An antibody Fv against a CRM domain-containing protein

Our antibody covers a largely helical surface on the CRM domain-containing protein of an Opitutae bacterium, where hydrophobic side chains lie among charged ones.

Target: MIPSTGKERRTLKSMAKVRTVDIKIGKKGLTENAIKEIKIVLERDKMIKVAFSQEKIKRAELVKTLEDSLNSTLIELVGKTATFVI

Starting design: VH: QVQLQQSRAELARPGASVKMSCKASGYNFMVYAIQWVKQRPGQALEWIGYINTYTGYTKNNQKFKDKATLTADKSSSTAYMQLSSLTSDDSAVYYCARLGPRDEYWGQGTTLTVSS VL: DIVLTQSPAILSVTPGDSVSLSCRASQSVFYFLHWYQQRSHESPRLLITYASKLASGIPSRFSGNGSGTDFTLNINSVETEDFGMYFCQQFGTTVLTFGGGTKLEIK

The predicted pose of the binder on its target:
């Protein structure tokens, strides 16, 4: 879940940089089906890259929701794209 | 260009084991899991399992838990599947694949023939 | 495991016919379903993603619809290159399953 070393965090960030976006969160936000899709990817890959269409304040809220509800850790946020790990 | 290159066809005797390979290129091997799929002649595709190539975590179809062992070597960007205690039912084409949410890449398949 | 039941098992048609292939799931997979084509001695080829989205490079005569448990692949005006096997595959969980397939053959 949480990277245990600085080296592990750097490795995860390098993987995040080359990973393509897995899911785009549209104006309906984090629907039940979007969360289900995110869980599937996280279980398999232990990492997911999510693109948001929402503005900064709402985007920050959704990022927090993904960390909390999925017990995941944000490792990279670039523009409207965030990468989470478990 | 993402490519999954599988090892050559195998001929084996009942009771033996074989280990086949799936070499990835054109992407960072650690970023995506590798799936394995079985297809007997004229039959449907059957999911064997996947391996997380960064952590080594595996999840197998229960049917194959004692049959197939999945491993990966990060340094060579290669995933492996070992099949044990072979029987004629194991004669099939075996595919490796990278199956993402919106795209997919398949190896060309490795044919295993198990005969006396 | 989620069982996918495809029907019919064999569909015999003449080029130019329009056909529909059915895939029914034993429990809801929402729209997490792909359709594949497989010609003899080839790896599967992705046709439709997420029940209805046409995959890259696939002719527009292919389309898909459905959600939940009932899914349909449509082929408008079958061409000779379309004969072969068609499989559905669900990814509603990390345990993947495939349908038994429909063989599309020339009448």

The structures and binding effects are plausible, but they are predictions, not measurements. Binder residues are labelled heavy or light and numbered sequentially along each chain; unlabelled residues are the target's. Each candidate is built on, and compared with, the best so far, our working design.

1. From what the model says, heavy A33D likely diminishes binding greatly. This CDR-H1 alanine rests against R44 while its backbone hydrogen-bonds to D45. The candidate has no reliable pose, so crowding and repulsion from D45 are only suspects.

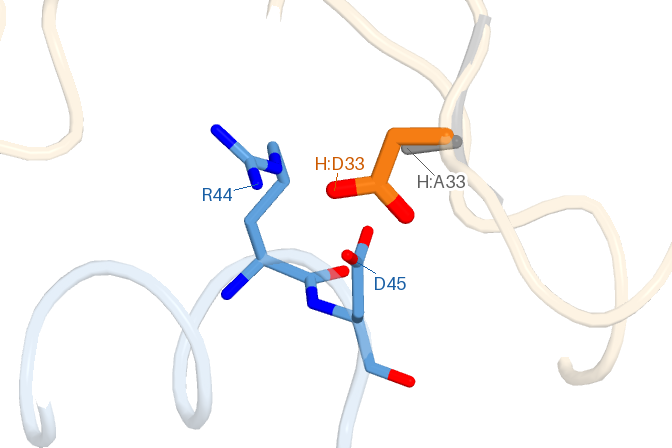
Heavy A33D on the earlier pose, with the old side chain gray, the new orange, and target R44 and D45 blue. In every panel, a dashed line is a polar contact in that particular model; the text follows the consensus of the predictions, so the two can differ.

2. Heavy Y54M + heavy R102P + light T93F is predicted to be strongly affinity-reducing. Heavy Y54 covers T11, L12 and M15, whereas the other two hardly engage the target. The model cannot place this candidate confidently, and we cannot assign blame.

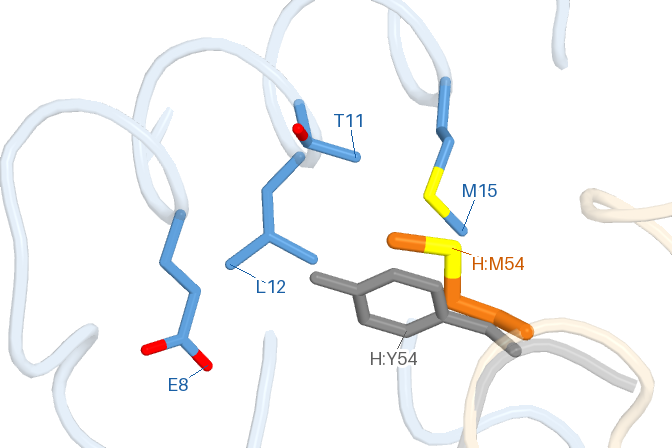
Heavy Y54M on the earlier pose, beside target T11, L12 and M15.

3. Bearing heavy A33R, the binder is expected to bind far less strongly. Again, no dependable pose emerges. Both charges fare badly here, suggesting that the space beside R44 suits only something small.

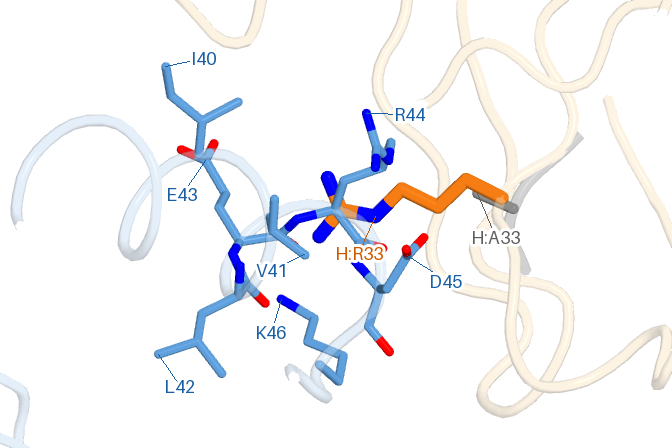
Heavy A33R on the earlier pose, with target I40 through K46.

4. The heavy K59N variant is predicted to bind worse. A CDR-H2 salt bridge to E43 dwindles to a graze, presumably because asparagine is shorter and uncharged. Heavy N52 also loses its hydrogen bond to the R44 backbone, although light F91 gains contact with I40.

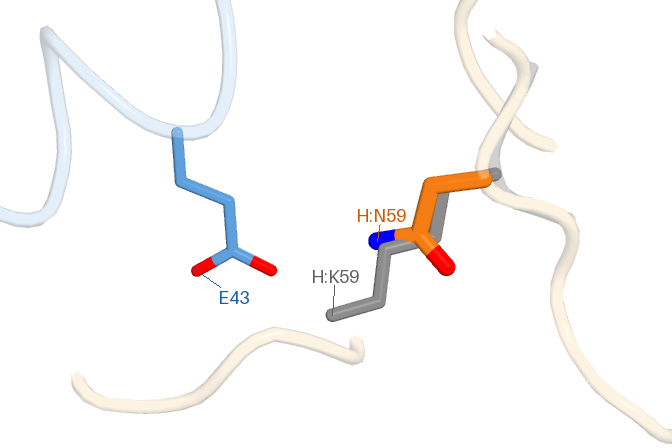
Heavy K59N beside target E43.

5. With heavy Y54S + light Y31W, the modelled interaction loses much of its strength. The tryptophan settles against N33, but the serine gives up T11 and L12 and only brushes M15. Uncovering that patch is the likelier cost, though neither replacement is tested alone.

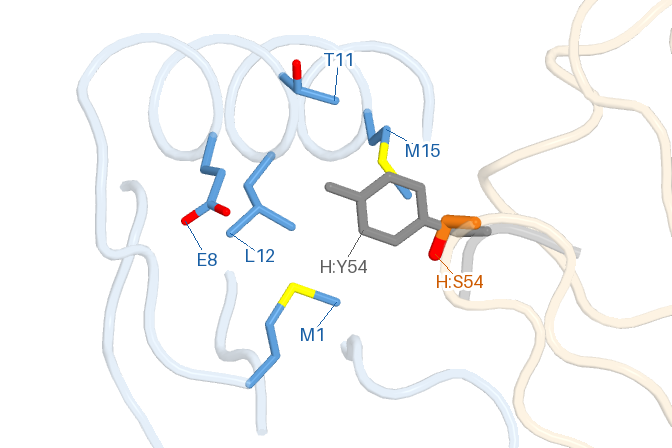
Heavy Y54S beside target T11, L12 and M15.

6. According to the model, heavy Y50K + heavy P101H + light T93L likely diminishes binding sharply. Originally, heavy Y50 leans on R44 and heavy P101 on D22. Lysine might repel R44, but without a trustworthy pose the cause stays open.

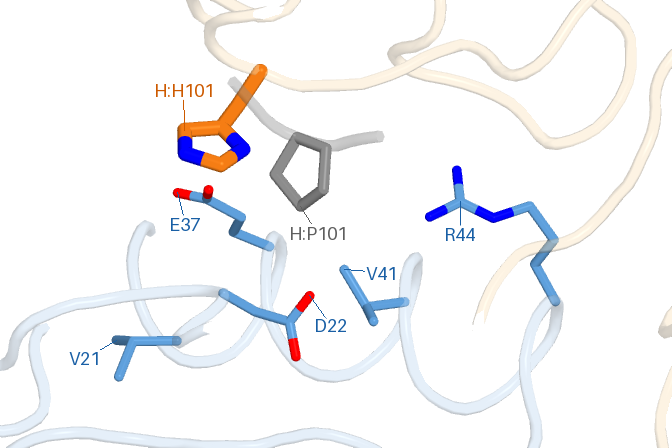
Heavy P101H on the earlier pose, near target D22 and R44.

7. Light Y31R + light L96Y is computed to be affinity-enhancing. In CDR-L1, arginine lies against N33, which tyrosine only skimmed; in CDR-L3, the new tyrosine just reaches R44. Elsewhere, heavy L99 gains packing with R44 and light F91 with I40, while hydrogen bonds come and go. We cannot divide the credit, and both replacements enter the working design.

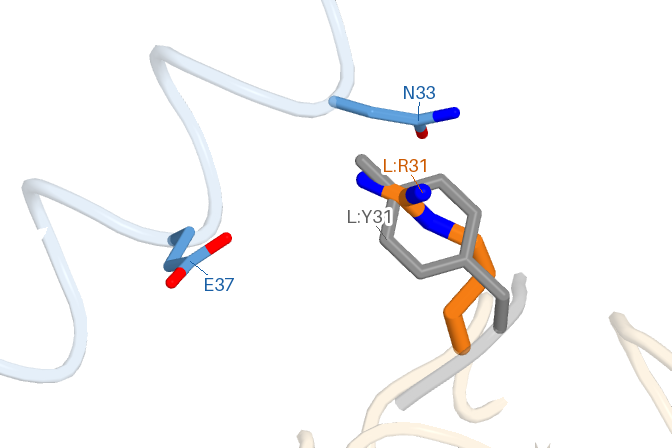
Light Y31R beside target N33 and E37.

8. Carrying heavy Y54F + heavy G100D + light F32N, the binder has about the same predicted strength. Phenylalanine still covers T11, L12 and M15, suggesting that the ring matters more than the hydroxyl. Light N32 lets go of K36 and I40, and heavy K59 loses its salt bridge, but light R31 gains one with E37. These shifts may cancel; none is kept.

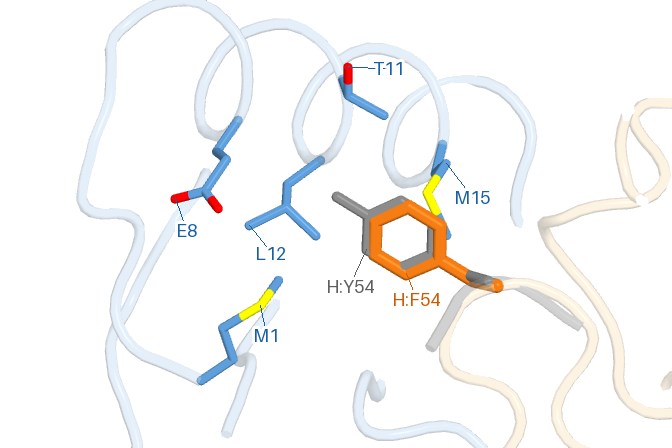
Heavy Y54F beside target T11, L12 and M15.

9. The light R31F variant is predicted to bind better. Phenylalanine keeps the N33 contact and extends onto E37, so packing may matter more here than positive charge. Why the original tyrosine sat more loosely is unclear. Light F31 joins the working design.

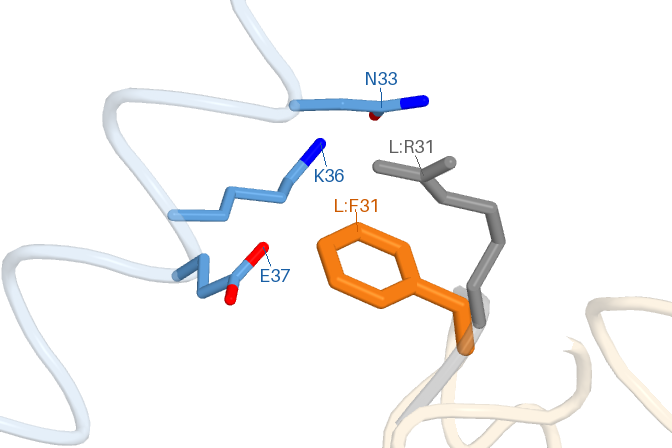
Light R31F beside target N33, K36 and E37.

10. With heavy Y32R + heavy Y57R, the computed interaction weakens drastically. Heavy Y32 normally lies against R19 and hydrogen-bonds to T20, while heavy Y57 meets K46. Both arginines would face positive charges, a plausible penalty, though we have no reliable pose to check.

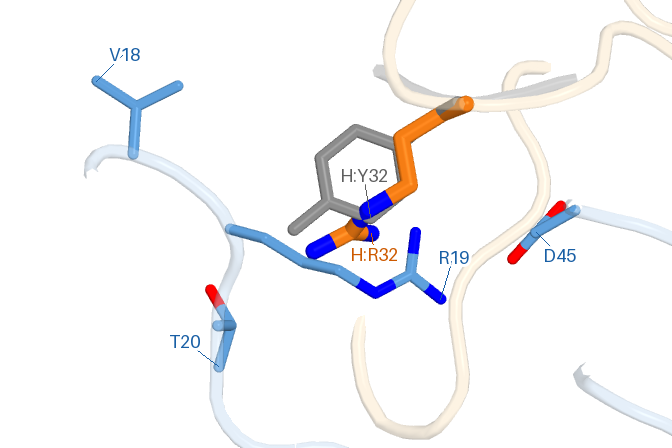
Heavy Y32R on the earlier pose, near target R19 and T20.

11. From what the model says, heavy R102Y likely has little effect on binding. This CDR-H3 arginine has no lasting target contact, and tyrosine merely grazes V21 and D22. The arginine stays.

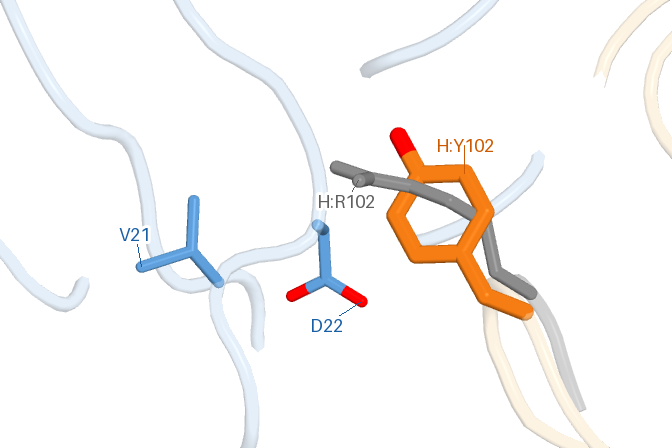
Heavy R102Y near target V21 and D22.

12. Heavy N28F + heavy Y57E + heavy P101T is predicted to be affinity-enhancing. Phenylalanine spreads across S14, M15 and V18, where asparagine made only glancing contact. Glutamate turns packing against K46 into a salt bridge. Threonine trades proline's contact, by now with T20, for packing and a hydrogen bond at D22. Any of these could help, and all three are carried forward.

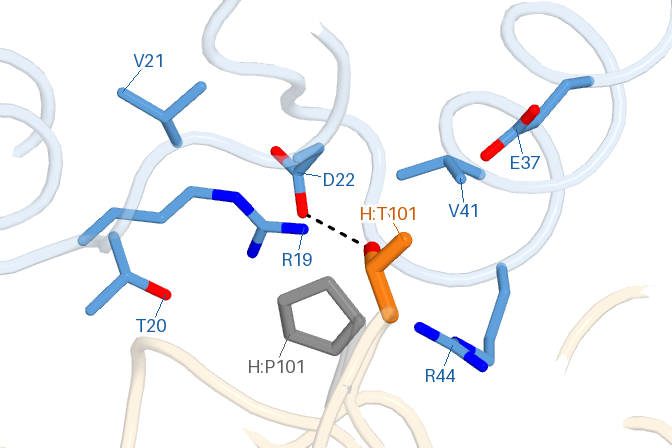
Heavy P101T beside target T20, V21 and D22.

13. Bearing heavy G100I, the binder is expected to bind far less strongly. Both residues scarcely reach R44, so the contacts do not explain this. Aspartate was tolerated here alongside other replacements; perhaps isoleucine's branched bulk strains CDR-H3.

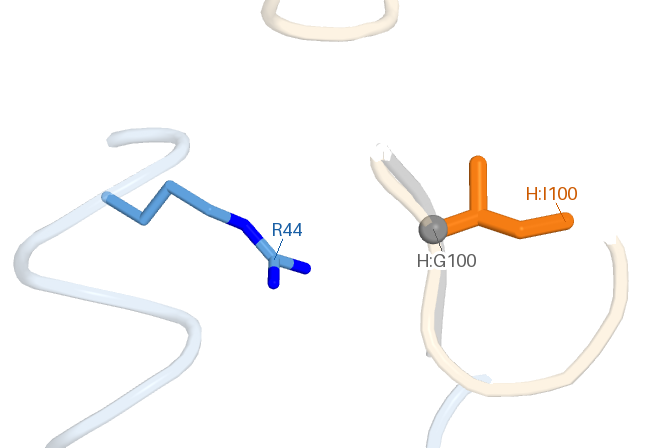
Heavy G100I near target R44.

14. The heavy E57Y variant is predicted to bind much worse. Restoring tyrosine exchanges the K46 salt bridge for simple packing, and heavy A33 and heavy N52 lose contacts with R44. This reversal isolates the glutamate and suggests that its charge matters in the working design.

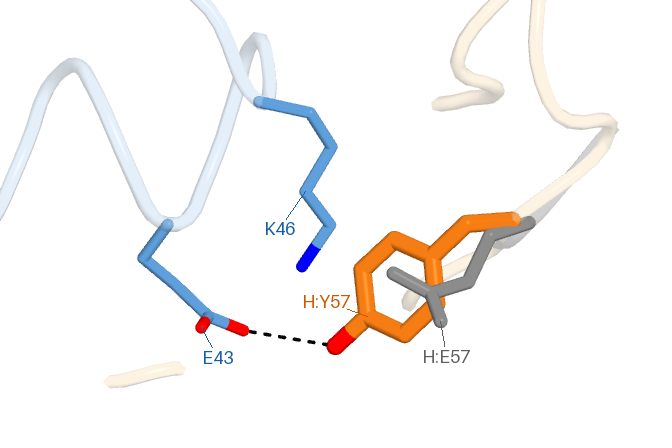
Heavy E57Y beside target E43 and K46.

15. With light K53T, the modelled interaction roughly keeps its strength. A CDR-L2 salt bridge to E37 disappears with nothing in its place. Perhaps that pairing barely repays the cost of shedding water. The lysine stays.

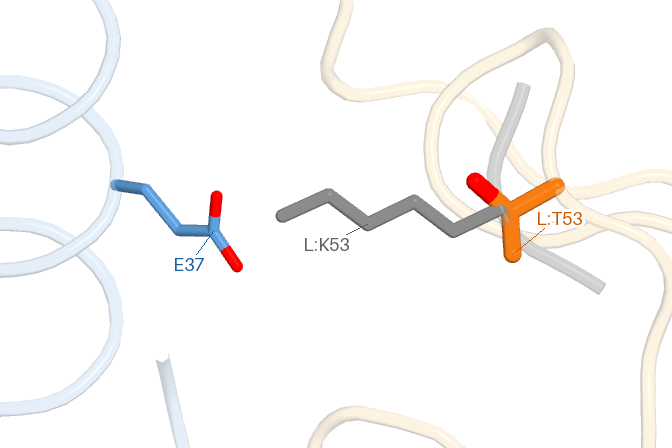
Light K53T near target E37.

16. By the model's account, heavy Y54S + light F30N + light F32Y likely diminishes binding greatly. The light replacements trade packing against K36 and I40 for hydrogen bonds with N33 and E37. Heavy S54 makes no lasting contact, and heavy M30 leaves M15. Both candidates carrying this serine fare badly, which implicates the missing ring without isolating it.

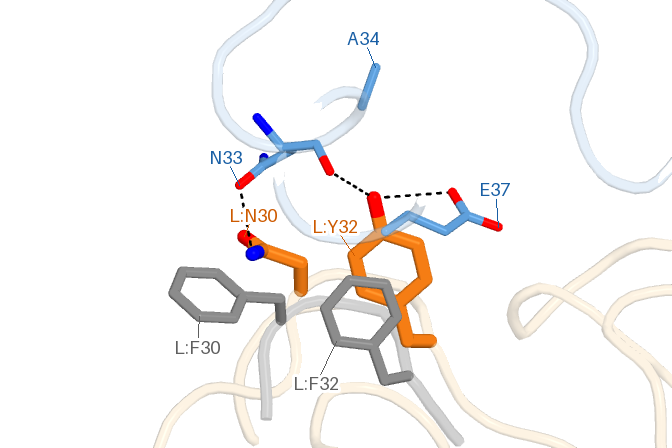
Light F30N + light F32Y near target N33 and E37, with the old binder laid onto the new pose.

17. Heavy V31A + heavy A33S is computed to be strongly affinity-reducing. Heavy A31 retains M15 and the backbone hydrogen bond to R19, but no longer packs against that arginine. Heavy S33 hydrogen-bonds to D45 but leaves R44. A new polar bond apparently cannot repay the lost packing.

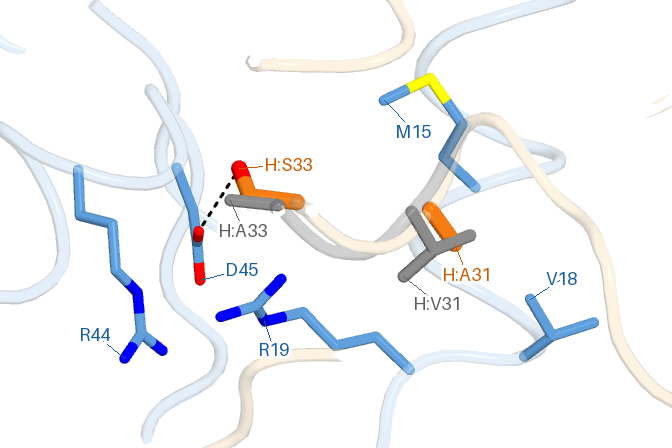
Heavy V31A + heavy A33S beside target M15, R19, R44 and D45.

18. Carrying heavy N52F + heavy T101R + light F31S, the binder is predicted to bind far less strongly. The arginine gains a salt bridge with D22 and hydrogen bonds to T20 and V21, but heavy Y32 loses its own bonds to T20. Phenylalanine cannot reproduce asparagine's bonds to the R44 and D45 backbone, and serine abandons N33 and E37. The losses seem to outweigh the gains.

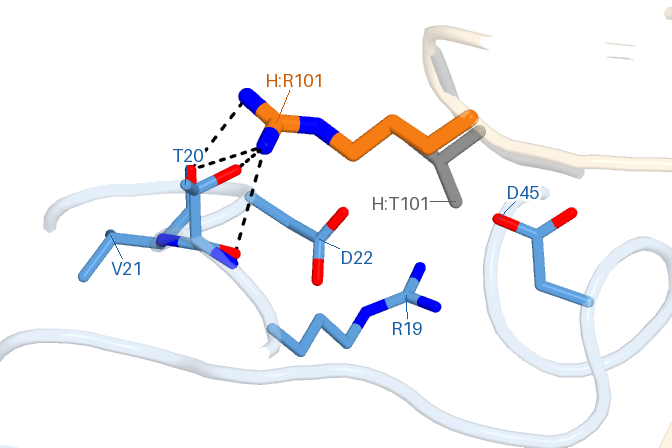
Heavy T101R near target T20, V21 and D22, with the old binder laid onto the new pose.

Our best design is therefore candidate 12, predicted to bind far better than the start, with a confidently modelled interface. Altogether it carries heavy N28F + heavy Y57E + heavy P101T + light Y31F + light L96Y.

Final design: VH: QVQLQQSRAELARPGASVKMSCKASGYFFMVYAIQWVKQRPGQALEWIGYINTYTGETKNNQKFKDKATLTADKSSSTAYMQLSSLTSDDSAVYYCARLGTRDEYWGQGTTLTVSS VL: DIVLTQSPAILSVTPGDSVSLSCRASQSVFFFLHWYQQRSHESPRLLITYASKLASGIPSRFSGNGSGTDFTLNINSVETEDFGMYFCQQFGTTVYTFGGGTKLEIK

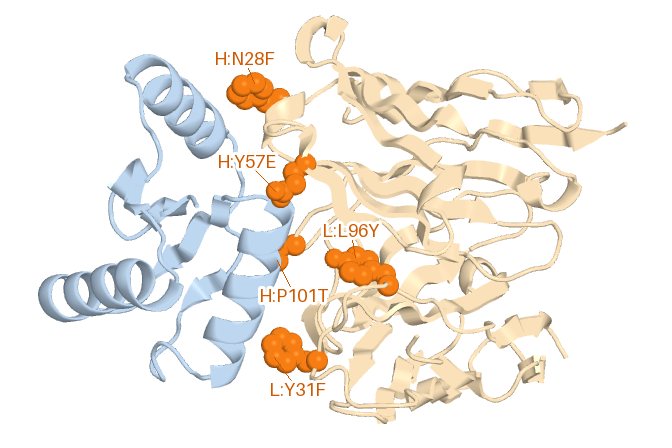
The final complex, with the target pale blue, the binder pale orange, and side chains that differ from the start as orange spheres.

So what does this target want? The predictions favor nonpolar cover around M15 and R19: rings at heavy 28 and heavy 54, with heavy M30 and heavy V31 alongside. They also favor phenylalanine at light 31, among the aromatic residues covering the helix from N33 to I40.

For polar contacts, they favor glutamate at heavy 57 facing K46 and lysine at heavy 59 facing E43. The best model also has hydrogen bonds from heavy Y32 to T20, heavy N52 to the R44 and D45 backbone, and heavy T101 to D22, though none of these three is tested alone. Heavy 102 and light 53 appear more forgiving.

The predictions argue against enlarging heavy A33, putting isoleucine at heavy 100, shrinking heavy 54 to serine, or giving up established packing for new hydrogen bonds.